# Editing a nanobody against Treponema SecB

The target is the preprotein translocase subunit SecB from an unclassified Treponema.

Target sequence: MNNEYTEFVKAIELSAVNLVESHEKVFFTPSDAQLDKVKIDTEHAYNKDDPINQDSTLLNHHKYKFTFSVDDKTYFVAEYIVFIAFTIKDKETVERLLKIEEIKQMFINKQIDRLVWSYLRGIVMDAFNKHSLRPIPLPLLC

Starting nanobody, numbered sequentially rather than by an antibody scheme: QVQLQESGGGLVQPGGSLRLSCAASGTTFRLQGLGWYRQAPGKERELVASIYGVGRAKYAESVEGRFTISRDNVKNTLYLQMNSLKPEDTAMYYCRDLFDGSWGQGTQVTVSS

A model of the two together, with the target as the first chain:
């Protein structure tokens, strides 16, 4: 499985990561003291039929909702739909290996989710700054 | 929970047109990923068209140039305009929320002489 996953990854190349939709809402501005203990809740969804092979491209849409709370009160919510795409360098290899559910899940978990998370870390930092809130970086993925 | 209700199916002659509607409720429509699927007798459901947020629409090759997916955020309604219909377009058509996986009940489209 690791050998086949490596073969799959070598058969593609990242070509796009961008926002499709965003929605951000401030409910109140916490005090500096409250910001010592910010809680971040994350909701994530994607179409399980993704990634879709279309015109020699693998593409995915991922929805994330981040809820930021202090003292059990939500003060900021940020929601995004992210598009991510990969150019297919070896069509026969991708068509064969993408049929294997374990390879598909490894691709989503180890490449797509991590790339989208890193992209969104920057977007979320900018969102805090745009709304005059002290930035809270997204945590590392385990 | 998202609730989806399709309408607008019917019997039409080859070359005709139909417009399907999908009324969505229960969540923020603007932030949905939505799609139309179809299932012909004896076949698996297949994606016909999808749209995520205000992003560009995507189409199956078999319908590109003939079908147009669109959305009305005021009415919380997804549309599928189907032009130049062919007998092979005969199927039950379903609306789907692409993030939570919910399906509508379906609306029948029949293209025959």
């Amino acid at each position: 499985m690791n050998n086949e996953y490596t073969e799959f990854v070598k058969a593609i190349e990242l070509s796009a990561v961008n926002l499709v939709e965003s929605h951000e809402k401030v409910f109140f501005t916490p005090s500096d003291a409250q910001l010592d203990k910010v809680k971040i809740d994350t909701e994530h969804a994607y179409n399980k039929d993704d990634p879709i092979n279309q015109d020699s491209t693998l593409l995915n849409h991922h929805k994330y909702k981040f809820t930021f709370s202090v003292d059990d009160k939500t003060y900021f919510v940020a929601e995004y739909i992210v598009f991510i795409a990969f150019t297919i360098k070896d069509k026969e290899t991708v068509e064969r290996l993408l049929k294997i559910e374990e390879i598909k899940q490894m691709f989503i978990n180890k490449q797509i989710d991590r790339l989208v998370w890193s992209y969104l870390r920057g977007i979320v930092m900018d969102a805090f700054n745009k709304h005059s809130l002290r930035p809270i970086p997204l945590p590392l993925l385990c | 929970q998202v609730q989806l209700q399709e309408s607008g199916g019917g019997l039409v002659q080859p070359g005709g047109s139909l417009r399907l509607s999908c009324a969505a409720s229960g969540t923020t429509f603007r932030l949905q990923g939505l799609g139309w699927y179809r299932q012909a007798p004896g076949k698996e459901r297949e994606l016909v068209a999808s749209i995520y947020g205000v992003g560009r629409a995507k189409y199956a090759e078999s319908v590109e140039g003939r079908f147009t997916i669109s959305r009305d955020n005021v009415k919380n309604t997804l549309y599928l305009q189907m032009n130049s219909l062919k007998p092979e377009d005969t199927a039950m058509y379903y609306c789907r929320d692409l993030f939570d996986g919910s399906w509508g009940q379906g609306t029948q489209v029949t293209v025959s002489s």

All structures and binding effects described here are computed predictions, and none has been measured in an experiment.

## Design 1: L31I/F99E

The nanobody's L31, in CDR1, rests against target E21, H23 and E79, while F99, in CDR3, lies among target A45, Y46, H62, K63 and I81. With isoleucine and glutamate in their places, predicted affinity falls sharply.

No reliable binding pose emerges. Putting a charge where an aromatic ring was packed is a likely cause, although the isoleucine may contribute. The starting sequence remains the reference, the best design so far and the basis for the next edits.

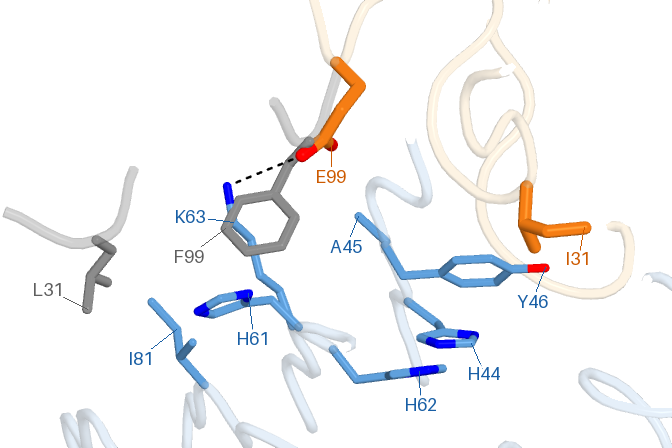
F99E and L31I near target A45, Y46, H62, K63 and I81, with old side chains gray, new ones orange and target residues blue. Here and below, any dashes link polar atoms that lie close in one sampled model; the text goes by what most predictions agree on, which may be fewer bonds.

## Design 2: V54W/F99Y

V54, in CDR2, only grazes target V20 and E21. It becomes tryptophan, while the closely packed F99 gains a hydroxyl. This pair is expected to hurt badly.

The nanobody cannot be placed with confidence. Both edits add bulk, so either could crowd the interface.

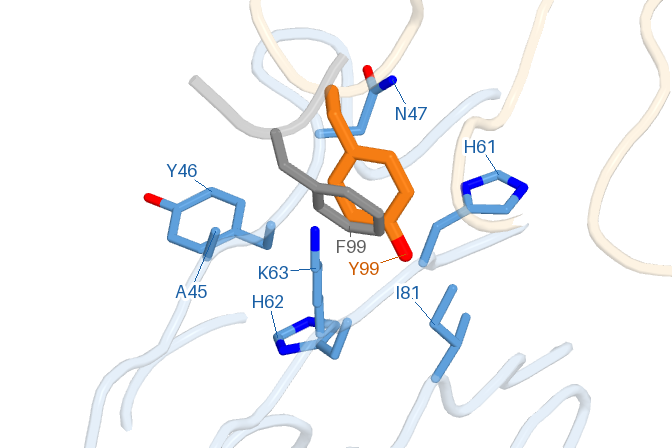
F99Y beside target A45, Y46, H61, H62, K63 and I81.

## Design 3: Y52N/Y59V

Two CDR2 tyrosines change: Y52, which leans on target H61, and Y59, which has no lasting contact. In silico, the design underperforms the reference by a wide margin.

Its pose is uncertain. Loss of the ring against H61 is a plausible reason, but an effect of the valine on the nanobody itself cannot be excluded.

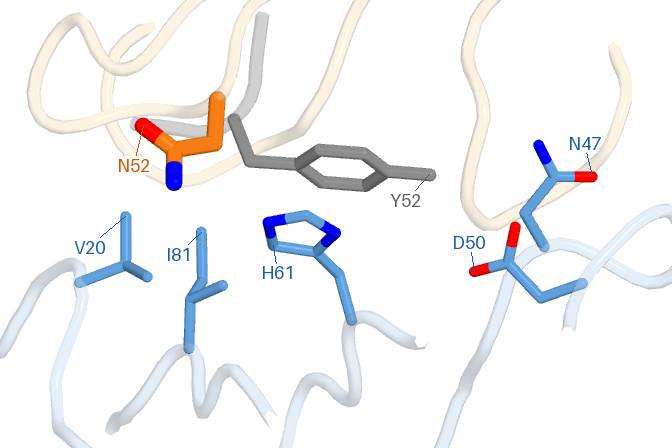
Y52N laid onto the reference pose, near target V20, N47, H61 and I81.

## Design 4: R30K/K58R

R30, in CDR1, brushes target E21, and K58, in CDR2, just reaches target Q54 and L59. Exchanging these basic residues is predicted to be helpful.

K30 now settles against E21, and R58 against Q54 and L59. Since charge is conserved, the gain probably comes from side-chain shape and reach, though neither edit can be credited alone. Both are carried into the new reference.

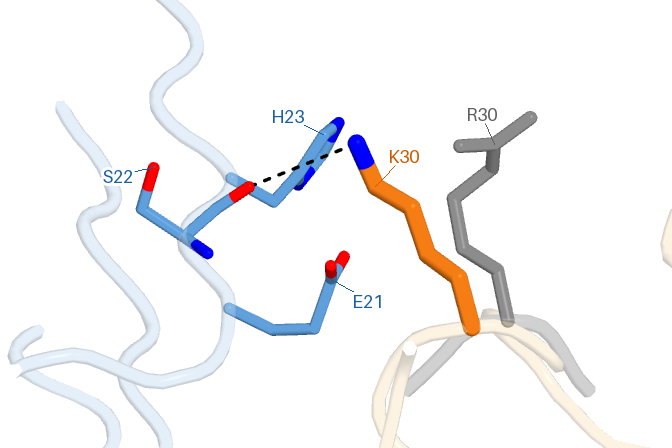
R30K alongside target E21, S22 and H23.

## Design 5: T28N/L31M

In CDR1, T28 makes no consistent contact. L31 touches target E21, H23 and E79, and its backbone hydrogen-bonds to target K63. With asparagine at 28 and methionine at 31, predicted affinity rises.

N28 forms a hydrogen bond to target E79. M31 keeps the leucine's contacts and extends to target S22, Y80 and I81, perhaps because a flexible, unbranched chain can lie across neighboring strands more readily. Either edit may supply the benefit, and both join the reference.

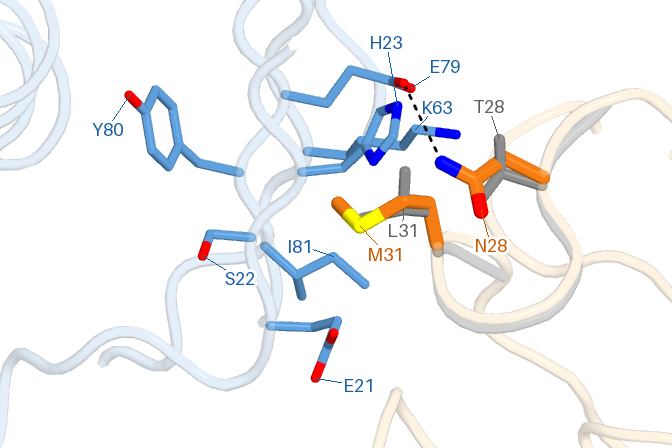
L31M and T28N with target E21, S22, H23, K63, E79, Y80 and I81.

## Design 6: Y52F/L98F

In this reference, Y52 hydrogen-bonds to target N47 and lies against target H61 and I81. L98, in CDR3, also touches N47. Changing both to phenylalanine is predicted to be very harmful.

There is no dependable pose to inspect. One edit removes a hydroxyl and the other adds a rigid ring, so together they may spoil the fit around N47.

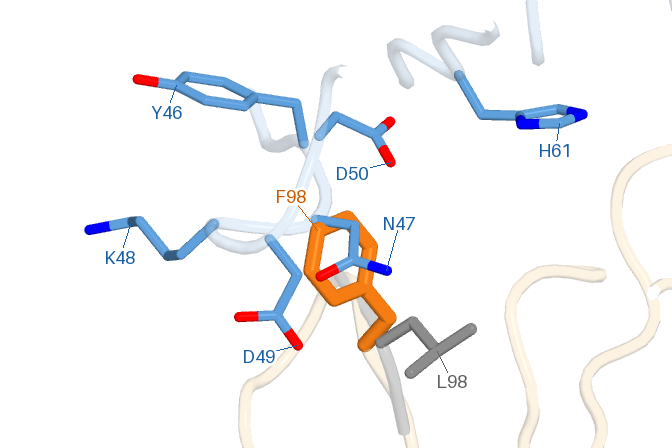
L98F superimposed on the reference pose, with target Y46, N47, K48 and D49.

## Design 7: L98N

Here L98 alone changes, its hydrocarbon contact with target N47 giving way to an amide of similar size. Predicted affinity falls steeply.

N98 makes only glancing contact with target Y46, N47 and K48. A polar neighbor does not necessarily call for a polar partner: leucine seems to provide close packing, whereas asparagine would have to shed water with no evident hydrogen bond in return.

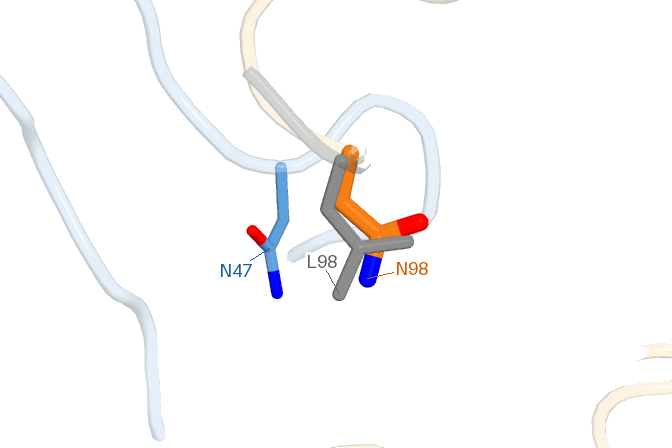
L98N next to target N47.

## Design 8: N28Y/Y59T

N28, hydrogen-bonded to target E79, becomes tyrosine, and Y59, now lightly touching target Q54, becomes threonine. The design underperforms in silico.

Y28 rests on target H23, and the backbone of T59 hydrogen-bonds to Q54. However, the E79 bond disappears, as does one from the nanobody's K30 to the backbone of target S22. The new contacts apparently fail to repay these losses.

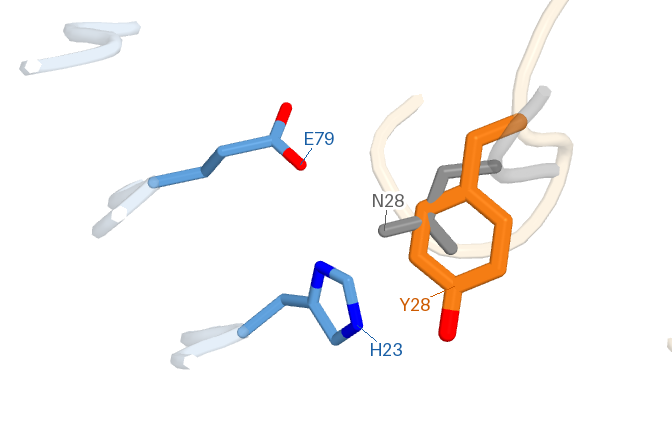
N28Y with target H23 and E79.

## Design 9: M31H

Histidine replaces M31, which spans target E21 to H23 and E79 to I81. The edit is expected to hurt considerably.

H31 hydrogen-bonds to E21 and still meets H23, but the broader packing and the backbone bond to target K63 are gone. Elsewhere, the nanobody's K30 loses its bond to target S22, while R96 gains one to target N47. A stiff, polar ring probably cannot follow this surface as methionine does.

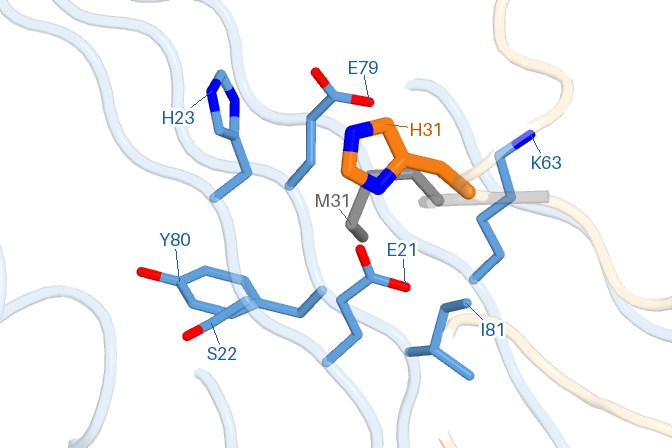
M31H among target E21, S22, H23, K63, E79, Y80 and I81.

## Design 10: Q32M

Q32 sits in CDR1 with no persistent target contact. With methionine there, the design outperforms the reference in silico.

M32 has no steady partner on the target either, although the nanobody's R56 now lies against target F83. Direct contacts at position 32 do not explain the gain, which might reflect a shift in the binding loops. Q32M is carried forward in the new reference.

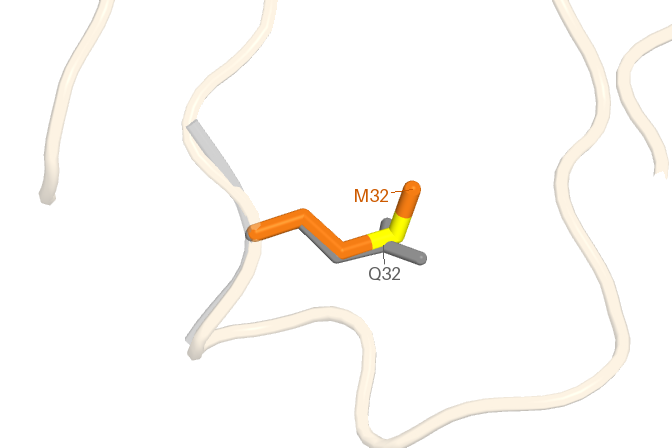
Q32M, with no target residue near enough to be drawn.

## Design 11: R56W/F99S

R56, in CDR2, covers target V20 and F83, and F99 now contacts target H61 as well as its earlier partners. Tryptophan at 56 with serine at 99 is predicted to be severely harmful.

The model finds no convincing pose. Serine would leave most of the phenylalanine's space empty, and tryptophan may fit poorly where a flexible arginine lay. The two effects cannot be separated.

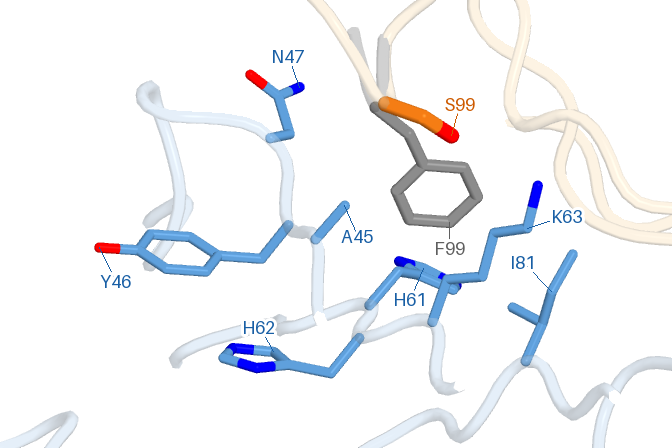
F99S placed on the reference pose, amid target A45, Y46, H61, H62, K63 and I81.

## Design 12: N28Y

N28Y now appears by itself, in a reference where N28 only skims target H23 and E79. Predicted affinity falls.

Y28 again leans on H23, while the nanobody's R58 loses a hydrogen bond to target Q54. The tyrosine is therefore unfavorable even without Y59T. A bond elsewhere disappears in both designs, suggesting that the large ring nudges the nanobody out of position.

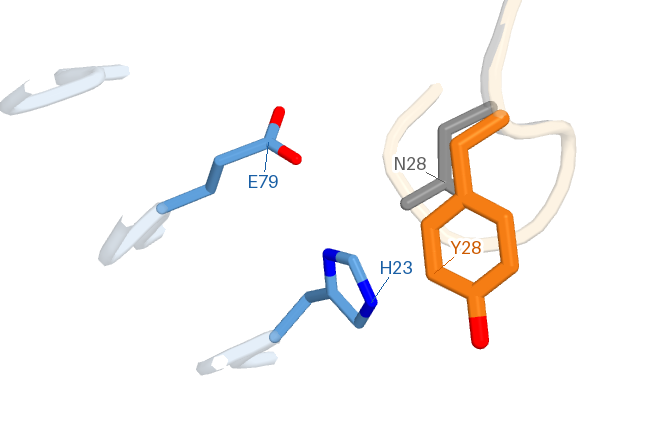
N28Y beside target H23 and E79.

## Design 13: Y52T

Y52 links target N47, through a hydrogen bond, with target H61, through packing. Substituting threonine is expected to hurt greatly.

No trustworthy pose results. Threonine has a hydroxyl, but it is probably too short to reach N47 and offers no ring to H61.

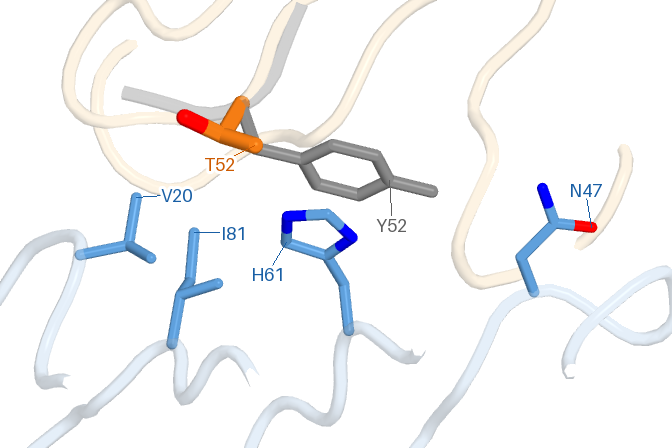
Y52T overlaid on the reference pose, with target V20, N47, H61 and I81.

## Design 14: G53Y

G53, in CDR2, is in faint contact with target V20. Given a tyrosine here, the nanobody underperforms heavily in silico.

Y53 does press against V20, but the hydrogen bonds from K30 to target S22 and from R58 to target Q54 both vanish. The ring may act as a wedge, or the loop may need the backbone freedom of glycine.

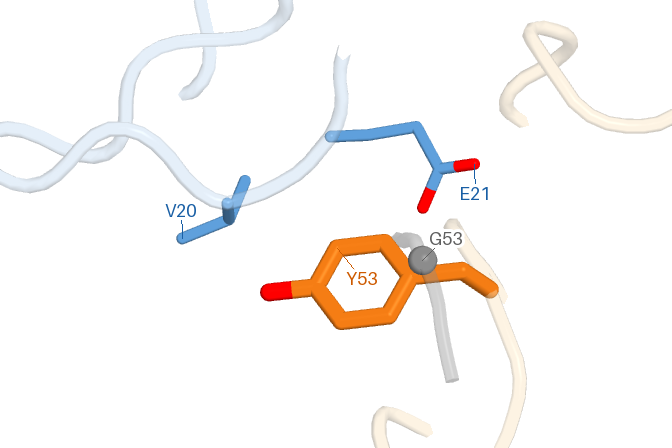
G53Y near target V20 and E21.

## Design 15: R96Y

R96, in CDR3, forms a salt bridge with target D49 in the starting design but only just touches it in the reference. When it becomes tyrosine, predicted affinity falls a long way.

The complex cannot be modelled confidently, and so light a contact hardly explains so large a loss. Arginine may attract D49 from a distance or support the shape of CDR3.

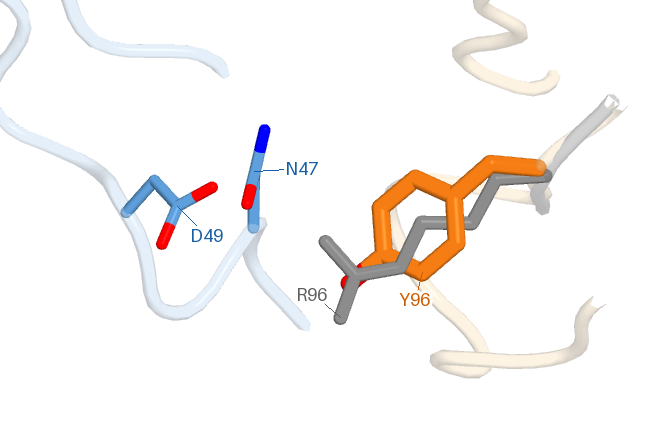
R96Y laid over the reference pose, beside target N47 and D49.

## Design 16: Y52F/G53S

Y52, the partner of target N47 and H61, loses its hydroxyl, and G53, near target V20, gains a small side chain. The combination is predicted to be harmful.

F52 sits against N47 and H61 without the hydrogen bond, S53 grazes target V20 and E21, and R58 loses its bond to target Q54. The setback is milder than with Y52T, which suggests that the ring does useful work, though either edit could cause the remaining loss.

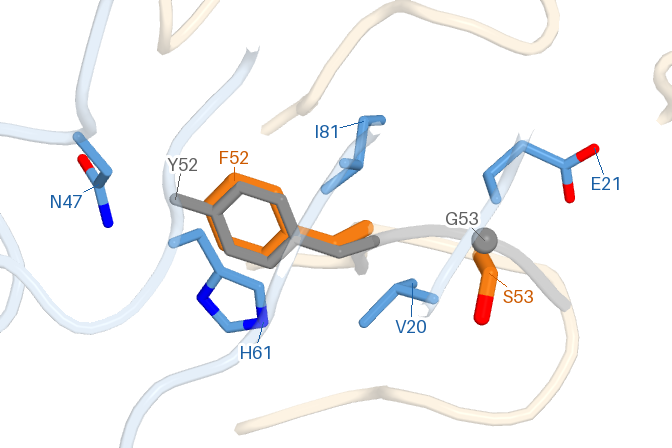
Y52F and G53S with target V20, E21, N47, H61 and I81.

## Design 17: K30Y/Y52L

K30 lies along target E21 and H23 and hydrogen-bonds to the backbone of target S22. It becomes tyrosine, while leucine replaces Y52 beside target N47 and H61. This design strongly underperforms in silico.

Its placement on the target is unresolved. Removing a positive charge near E21 and an aromatic hydrogen-bonding group near N47 plausibly weakens two loops' contacts at once.

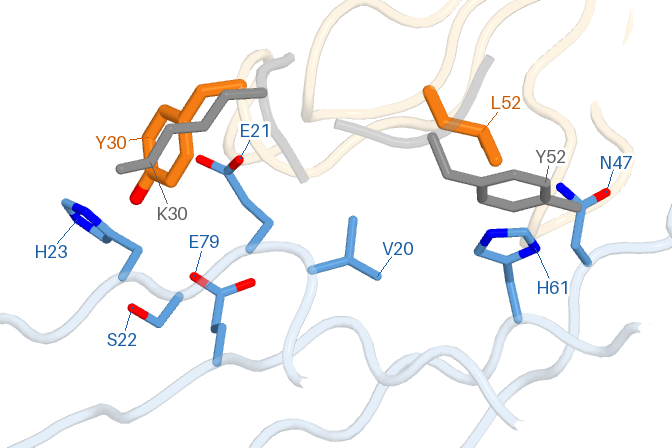
K30Y and Y52L with target E21, S22, H23, N47 and H61.

## Design 18: R56V/F99M

Valine replaces R56, which reaches target V20 and F83, and methionine replaces F99 among target A45, Y46, H61 to K63 and I81. These edits are expected to hurt a great deal.

No credible pose is obtained. Hydrophobicity alone seems insufficient: valine may lack the reach of arginine, and methionine the flat face of phenylalanine.

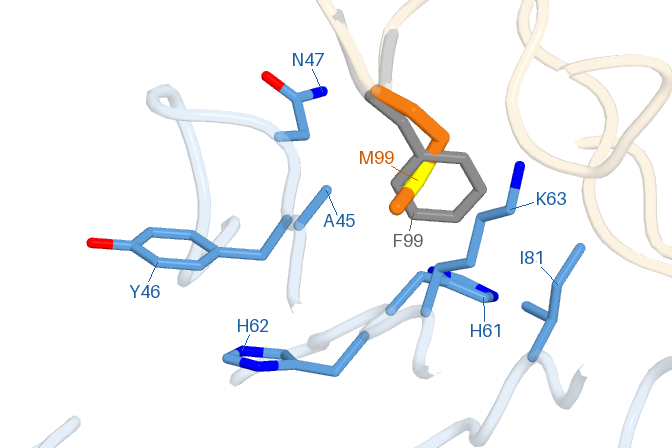
F99M set onto the reference pose, among target A45, Y46, H61, H62, K63 and I81.

## The final design: T28N/R30K/L31M/Q32M/K58R

Design 10 is the best overall. It far outperforms the starting nanobody in silico, and its interface is predicted with confidence.

Final sequence: QVQLQESGGGLVQPGGSLRLSCAASGTNFKMMGLGWYRQAPGKERELVASIYGVGRARYAESVEGRFTISRDNVKNTLYLQMNSLKPEDTAMYYCRDLFDGSWGQGTQVTVSS

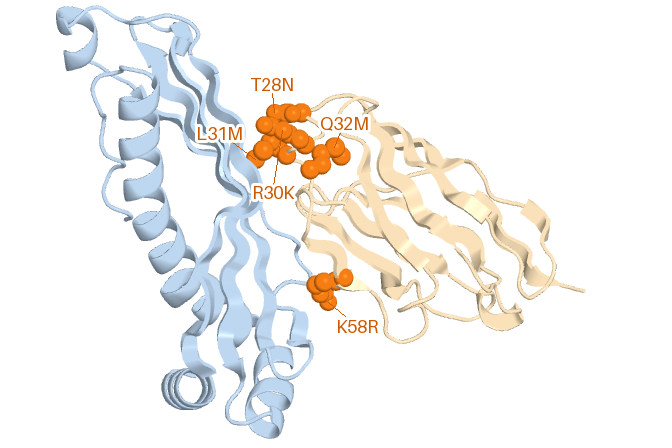
The whole final complex, with the target pale blue, the nanobody pale orange and side chains that differ from the start as orange spheres.

## What this target wants from a binder

In CDR1, the predictions favor a flexible methionine at 31, stretched across target E21 to H23 and E79 to I81, and a lysine at 30 that meets E21 and the backbone of S22. Asparagine is preferred to tyrosine at 28, and methionine at 32 appears to help indirectly.

In CDR2, they favor tyrosine at 52, with a ring for target H61 and a hydroxyl for target N47, followed by glycine at 53. Long arginines complete this side, with R56 on target V20 and F83 and R58 on target I52 and Q54.

In CDR3, they favor arginine at 96 near target D49, leucine at 98 against target N47, and phenylalanine at 99 among target A45, Y46, H61 to K63 and I81. Every design that replaces F99 has much lower predicted affinity, although each also carries a second edit.

The predictions argue against bulky rings at 28 and 53, polar replacements at 31 and 98, a short side chain at 52, and tyrosine at 96. A new contact is seldom favored here when it comes at the cost of packing or hydrogen bonds elsewhere in the interface.